Researcher: The surface this nanobody covers is a mostly helical face of a DUF7674 domain-containing protein from Rufibacter, where aromatic and aliphatic side chains lie beside acidic ones.

The target is: MINWEYYKKPNSIDKDKAIELITSSIPDLKKRWDIYKSKEYADYSTERNDYIDIGEVARYIVEKAKAKKTNGFTSFFDSVETVLANGDVDTINLLVVGLLEDIQNISSGEKDIDYHKDFDIWLRPKTKEAWEQIIQFWEGEH

The starting binder is: DVQLQESGGGLVQAGGSLRLSCAASGSLLDFFYTGWWRQAPGKEREFVARIKIGGSIKLADSVKGRFTISIDSAENTLALQMNRLKPEDTAVYYCFAMDFDIYWGQGTQVTVSS

Backbone model:
């Protein structure tokens, strides 16, 4: 008897694949990412920390939102949605706790951005759910 | 399973200072978030301060400039330094740590008298 569910189980996206998908979604972001990685991990024995590194992506997104240069955001947030739909647990947590929460936190320091609504048009279903859950966790009643 | 134990609560006059500590059975540097929530009588539990993995700090607006949060990695303790205390800071203060699960301490009472 063949277990069809076992053979049809999709491969989960790991953190390395997720970072590549997300950083490659906008060519300008990819350039910024490569520069960041080359500086951060040059000749120093710095231990890799994806939760720190993904902050550079979050800073990029908020800078572009502030400057109203959002033509890449559809591609970027579609890549985020793909990862949230297909990622392993560690990868989903990196995106939610690392990336999405960083975008909100950095945005909260910008007078011209309201993260409660200004990203809504790009948030696909899983991303929107995660986005709202982060807001509820820190700002909601408990 | 992570165990969190708060200490340092008590009674203090308005304008005074108090330092809360939280000891953890696991390394505090391995959590995605560590921090403090509080619950005043008759109110919902509210966020006070947290340290994110990587060191980023967030403070509630009501405590910015008055409270400081830190980790002593050598002692594996989380601290909340509370200065210029006000009666509205009266609450039970809970240490929390979060990875894929959320862990709460038992709470320590802080009472600020006018």
């Amino acid at each position: 008897m063949i277990n069809w569910e076992y053979y049809k189980k999709p491969n989960s996206i790991d953190k390395d694949k997720a970072i590549e998908l997300i950083t490659s979604s906008i060519p300008d972001l990819k350039k910024r990412w490569d520069i960041y990685k080359s500086k951060e991990y040059a000749d120093y024995s710095t231990e890799r920390n994806d939760y720190i590194d993904i902050g550079e992506v979050a800073r990029y997104i908020v800078e572009k939102a502030k400057a109203k240069k959002t033509n890449g955001f559809t591609s970027f947030f579609d890549s985020v949605e793909t990862v949230l739909a297909n990622g392993d647990v560690d990868t989903i947590n990196l995106l939610v706790v690392g990336l999405l929460e960083d975008i909100q936190n950095i945005s909260s320091g910008e007078k011209d951005i309201d993260y409660h609504k200004d990203f809504d048009i790009w948030l696909r279903p899983k991303t929107k759910e995660a986005w709202e859950q982060i807001i509820q966790f820190w700002e909601g009643e408990h | 399973d992570v165990q969190l134990q708060e200490s340092g609560g008590g009674l203090v006059q308005a304008g005074g200072s108090l330092r809360l500590s939280c000891a953890a059975s696991g390394s505090l540097l391995d959590f995605f978030y560590t921090g403090w929530w509080r619950q005043a009588p008759g109110k919902e539990r509210e966020f006070v301060a947290r340290i994110k993995i990587g060191g980023s700090i967030k403070l509630a607006d009501s405590v910015k400039g008055r409270f400081t949060i830190s980790i002593d990695s050598a002692e594996n303790t989380l601290a909340l330094q509370m200065n210029r205390l006000k009666p509205e800071d009266t609450a039970v203060y809970y240490c929390f740590a979060m990875d894929f699960d959320i862990y709460w301490g038992q709470g320590t009472q802080v009472t600020v008298s006018s």

How do they meet?

Modeller: Both the complexes and the binding outcomes are computed, not measured. Numbering runs sequentially along each chain, without an antibody scheme. The binder's CDR1 lies over target Y51 and V97, CDR2 faces target E101 and D102, and framework and CDR3 residues surround target F137 and W138. Each mutant is compared with the baseline, the best design so far.

Researcher: What does Y to R at position 33, in CDR1, do?

Modeller: It is predicted to be neutral, so the baseline stays. The tyrosine rests against target V97, E101 and W138. Arginine keeps W138, gives up V97 and forms a salt bridge with E101, while binder K52 loses its own bridge to that glutamate. The gains and losses may simply cancel.

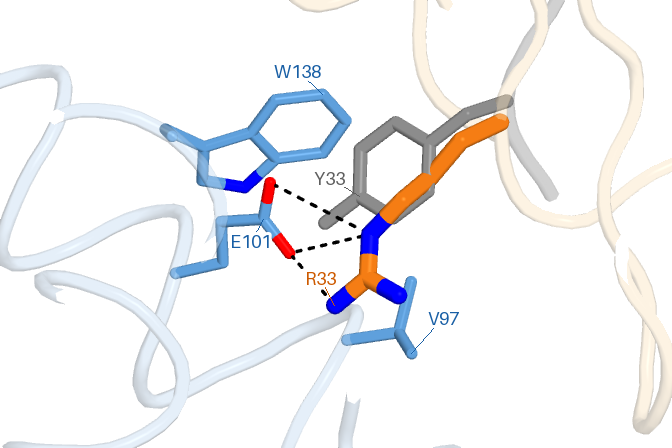
Y to R at position 33, with the old side chain in gray, the new one in orange and target V97, E101 and W138 in blue. Each close-up shows one of several predicted models, with close polar atoms joined by dashes; the text follows the consensus of the predictions, so the two can differ.

Researcher: And R to Y at position 50 in CDR2, with F to L at position 96 in CDR3?

Modeller: That mutant scores far below the baseline. Both original residues touch target W138, and the arginine also pairs with target E101. The mutant cannot be placed reliably, so its contacts are unknown. Losing the charge, shrinking the hydrophobic side chain, or both could be responsible.

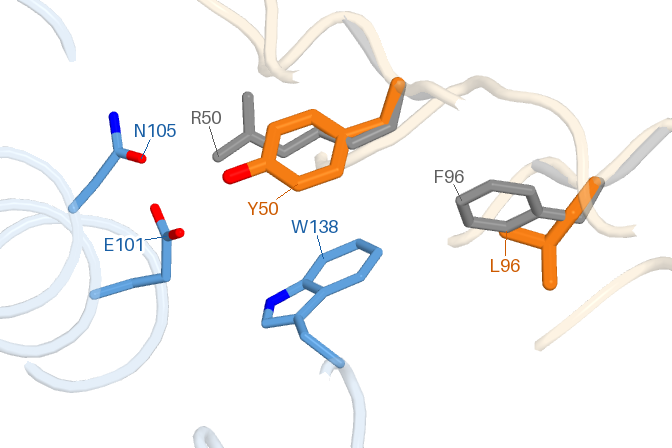
R to Y at position 50 and F to L at position 96, laid onto the baseline pose beside target E101, N105 and W138.

Researcher: What about K to F at position 52, in CDR2?

Modeller: It is predicted to be harmful. The lysine bridges to target E101 and D102, lies against target V97 and hydrogen-bonds to its backbone. The mutant's arrangement is uncertain, but a phenyl ring offers neither a charge nor a hydrogen bond donor, which probably suits this polar spot poorly.

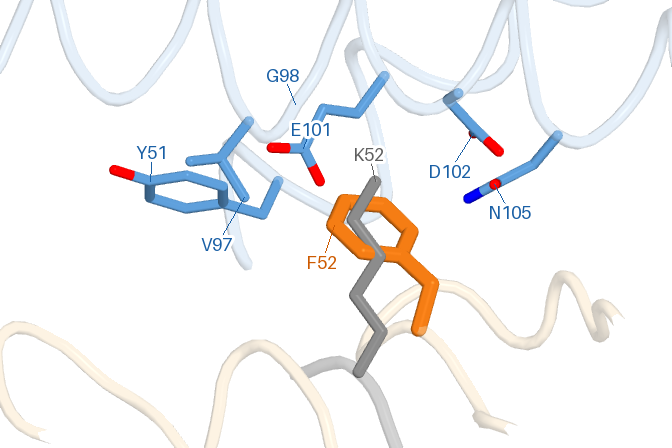
K to F at position 52, with target residues including V97, E101 and D102.

Researcher: How does K to H at position 58, also in CDR2, fare?

Modeller: It scores below the baseline. The lysine only grazes target N105, and there is no dependable placement for the mutant, so the contacts do not explain the loss.

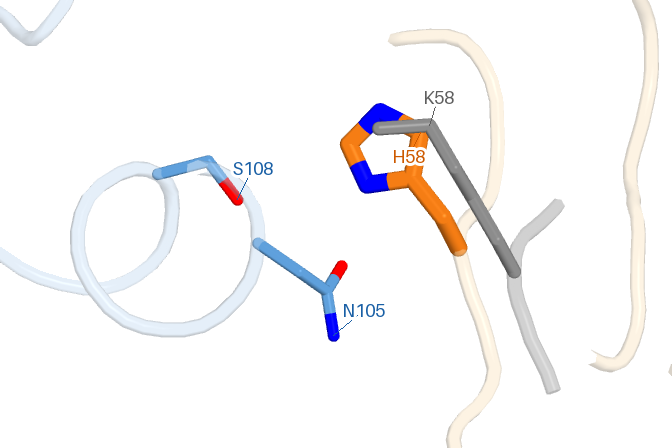
K to H at position 58, near target N105 and S108.

Researcher: And K to R at position 52?

Modeller: That is predicted to be strongly deleterious. Arginine retains the charge that lysine presents to target E101 and D102, yet no clear binding arrangement emerges. Its broad guanidinium group may not fit where lysine's compact tip reaches both acids and the backbone of target V97.

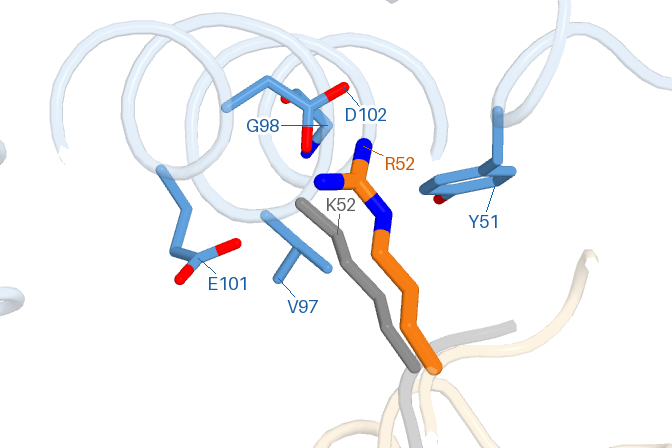
K to R at position 52, laid onto the baseline pose near target V97, G98, E101 and D102.

Researcher: What happens with Y to L at position 33?

Modeller: The mutant scores below the baseline. Leucine keeps the tyrosine's contacts with target V97 and W138 but not E101, and binder K52 stops packing against target V97. Looser packing in this region may be the cost.

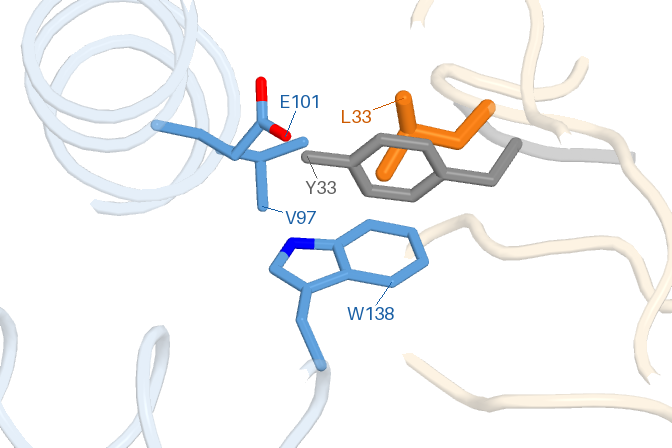
Y to L at position 33, beside target V97, E101 and W138.

Researcher: And F to R at position 96?

Modeller: It is predicted to be very harmful. Phenylalanine sits against target W138, as do binder W37 and F47. Where arginine would lie is unresolved, but partly burying a charge in that aromatic cluster is likely to be costly.

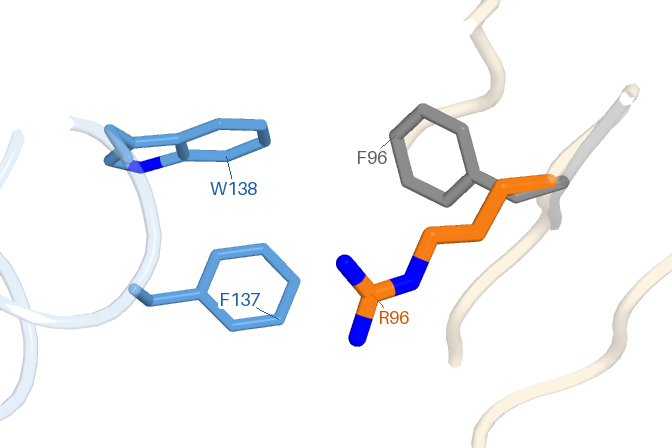
F to R at position 96, laid onto the baseline pose beside target F137 and W138.

Researcher: What about K to N at position 52 together with F to I at position 100, in CDR3?

Modeller: The pair is predicted to be harmless but no improvement, and is not kept. Asparagine lacks lysine's salt bridges, yet hydrogen-bonds to target E101 and the V97 backbone. Isoleucine loses phenylalanine's hold on target V89 and N93. Elsewhere, binder K58 gains a salt bridge with target E139, and binder I102 leaves target F137. In this combination, at least, hydrogen bonding seems able to stand in for charge at position 52.

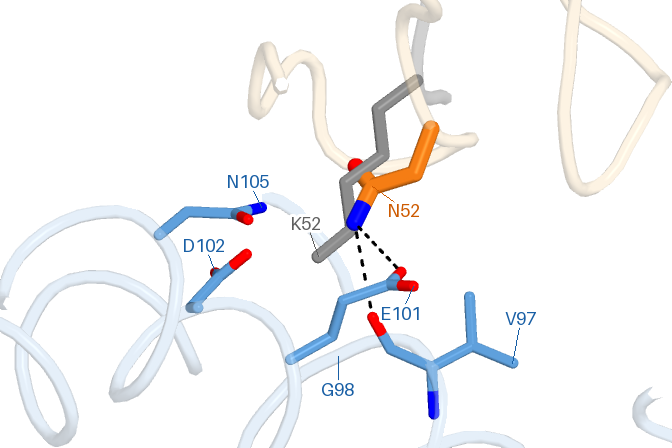
K to N at position 52, with target V97, G98, E101, D102 and N105.

Researcher: How does R to F at position 50 do?

Modeller: It scores far below the baseline. No trustworthy complex emerges, and although a ring might replace arginine's packing against target W138, it cannot form the salt bridge with target E101. This suggests the site needs a long, polar, positive side chain, and that the earlier tyrosine there could have hurt by itself.

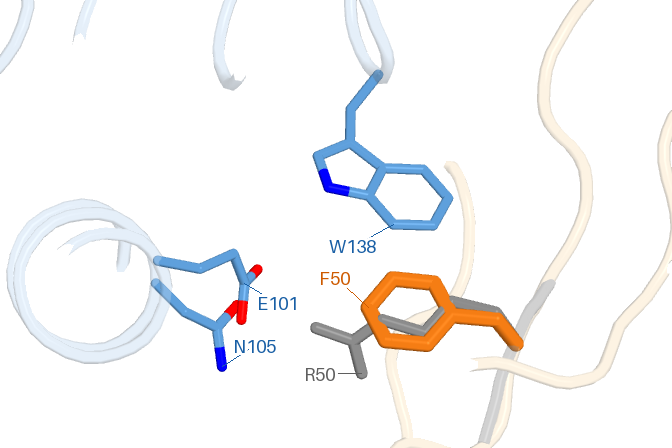
R to F at position 50, laid onto the baseline pose near target E101, N105 and W138.

Researcher: And K to G at position 52 with F to Q at position 100?

Modeller: Together they are predicted to be highly deleterious. Glycine removes the side chain that reaches target V97, E101 and D102, while glutamine replaces the ring lying on target V89 and N93. The new contacts are uncertain. Unlike asparagine, glycine cannot make side-chain hydrogen bonds, which may matter, but the two mutations cannot be separated.

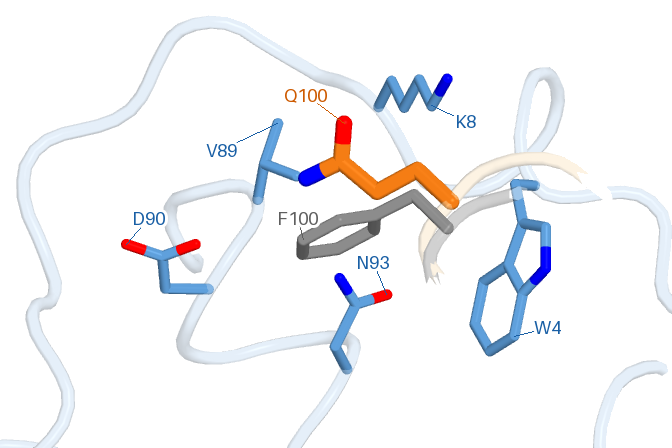
F to Q at position 100, with target residues including V89, D90 and N93.

Researcher: What does F to T at position 32, in CDR1, do?

Modeller: It scores level with the baseline, which remains the starting design. Phenylalanine touches target Y51, N93 and V97, whereas threonine reaches only V97. The large ring apparently adds little overall.

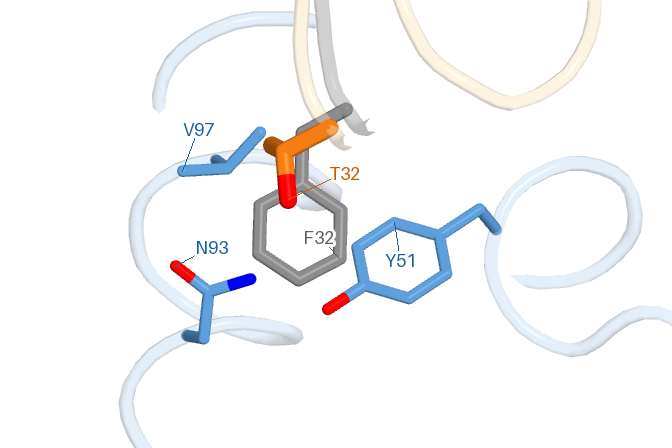
F to T at position 32, beside target Y51, N93 and V97.

Researcher: And F to I at position 32?

Modeller: This is predicted to be beneficial, and the mutant becomes the baseline. Isoleucine keeps target Y51 and V97 and releases N93. Its neighbours adjust: binder Y33 and R50 gain hydrogen bonds to target N105, binder K52 shifts its packing from target V97 to D102, and both R50 and K52 lose their bridges to target E101. A compact hydrophobic side chain may fit better than the ring while covering more than threonine, though so much rearrangement leaves the cause uncertain.

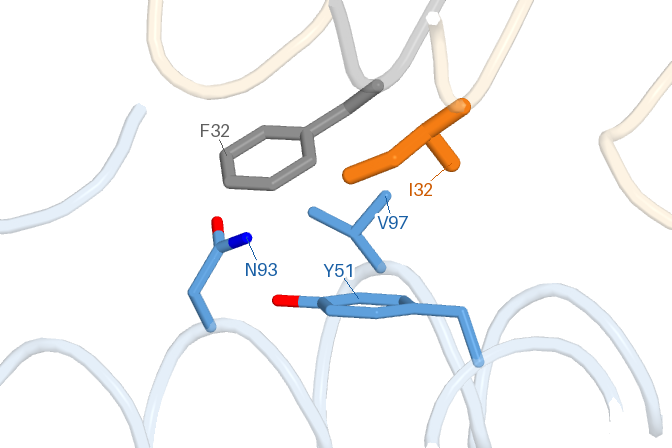
F to I at position 32, beside target Y51, N93 and V97.

Researcher: What does Y to L at position 33 do on this baseline?

Modeller: It scores above it and is carried forward. Here the tyrosine hydrogen-bonds to target E101 and N105 and lies against E101 and W138. Leucine instead sits on target V97 and W138. Binder R50 and K52 regain their bridges to target E101, while target N105 loses its bond to R50 and gains contact with binder K58.

The same mutation is predicted to be harmful beside binder F32, so its value depends on its neighbour. Plausibly, leucine now frees the glutamate for salt bridges, whereas the starting design already has them.

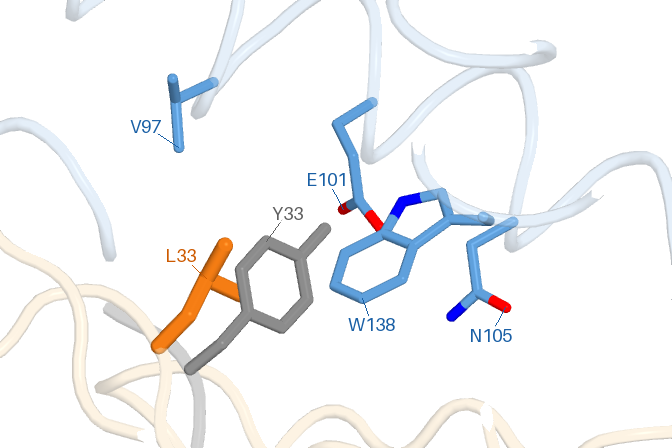
Y to L at position 33, with target V97, E101, N105 and W138.

Researcher: How about I to L at position 102, in CDR3?

Modeller: The mutation is predicted to be neutral and is not adopted. Isoleucine touches target F137, while leucine makes no lasting contact. That contact seems dispensable, perhaps because other binder residues also cover the ring.

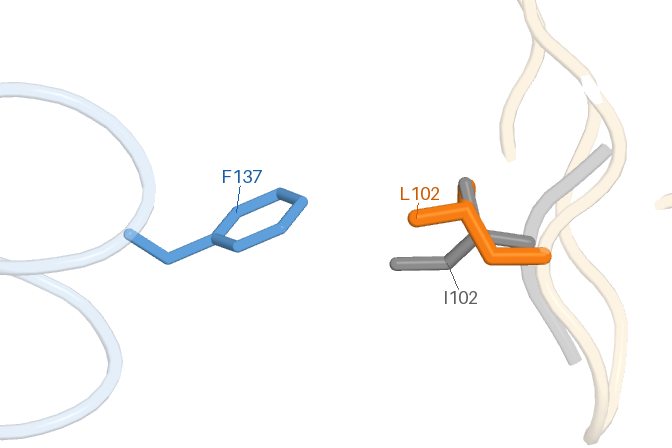
I to L at position 102, beside target F137.

Researcher: And G to Y at position 54 with K to R at position 58, both in CDR2?

Modeller: This mutant scores far below the baseline. Tyrosine packs against target I52, which glycine only brushes. Arginine keeps lysine's contacts with target N105 and W138, adding a salt bridge to target E101 and a hydrogen bond to target Y115. Binder L33, however, loses target V97. These mostly added contacts do not explain so large a drop. The extra bulk may disturb the fit, but neither mutation can be singled out.

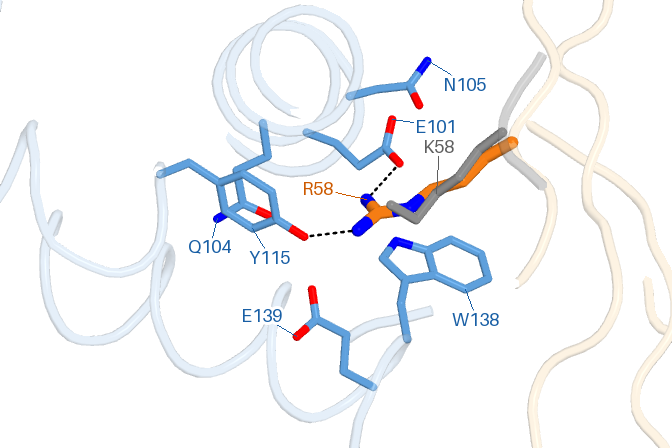
K to R at position 58, with target residues including E101, N105, Y115 and W138.

Researcher: What about I to V at position 53 with I to L at position 57, both in CDR2?

Modeller: The pair is predicted to be helpful and becomes the baseline. Valine rests on target I52, as the isoleucine it replaces does. At position 57, a glancing contact with target N105 becomes a hydrogen bond from the binder's backbone. Since that bond does not use the leucine side chain, the loop may be settling differently, through either mutation or both.

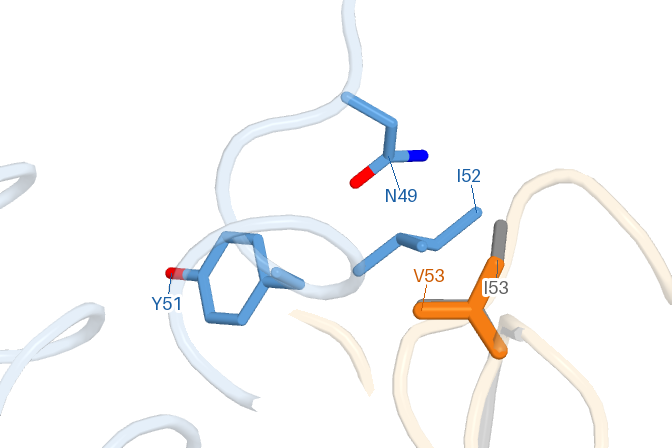
I to V at position 53, near target N49, Y51 and I52.

Researcher: Which design is best overall?

Modeller: The one carrying F to I at position 32, Y to L at position 33, I to V at position 53 and I to L at position 57. It scores far above the start, and its interface is modelled with confidence.

Its sequence is: DVQLQESGGGLVQAGGSLRLSCAASGSLLDFILTGWWRQAPGKEREFVARIKVGGSLKLADSVKGRFTISIDSAENTLALQMNRLKPEDTAVYYCFAMDFDIYWGQGTQVTVSS

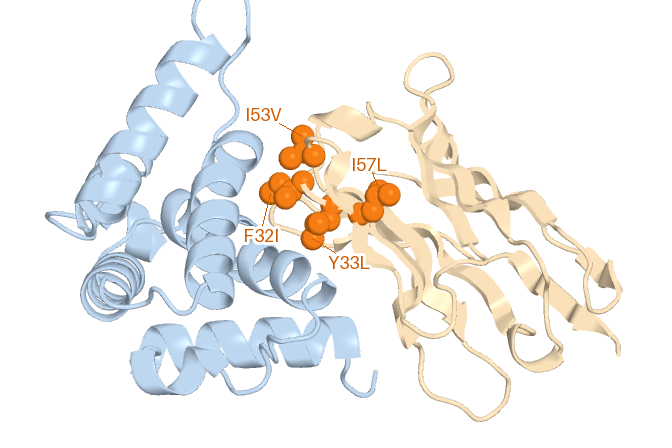
The whole final complex, with the target in pale blue, the binder in pale orange and side chains that differ from the start as orange spheres.

Researcher: So what does this target want from a binder?

Modeller: The predictions favor hydrophobic cover for target F137 and W138 beside well-fitted polar partners for target E101 and D102. Binder W37, F47 and F96 supply the aromatic cover, and the backbone of binder R45 bonds to that of target H142. Position 50 favors arginine. Position 52 favors lysine, which reaches the acids and the target backbone, although asparagine is tolerated in one combination.

In CDR1, the preference is for aliphatic I32 and L33 together, over target Y51, V97 and W138. In CDR2, V53 and L57 are favored as a pair, against target I52 and N105, with lysine retained at position 58. The contacts of binder F100 and I102 appear more negotiable.

The predictions argue against aromatics at positions 50 and 52, arginine at 52 or 96, histidine at 58, and tyrosine at 54 combined with arginine at 58. They also show that keeping a charge or adding contacts need not help, and that a mutation is worth revisiting once its neighbour changes.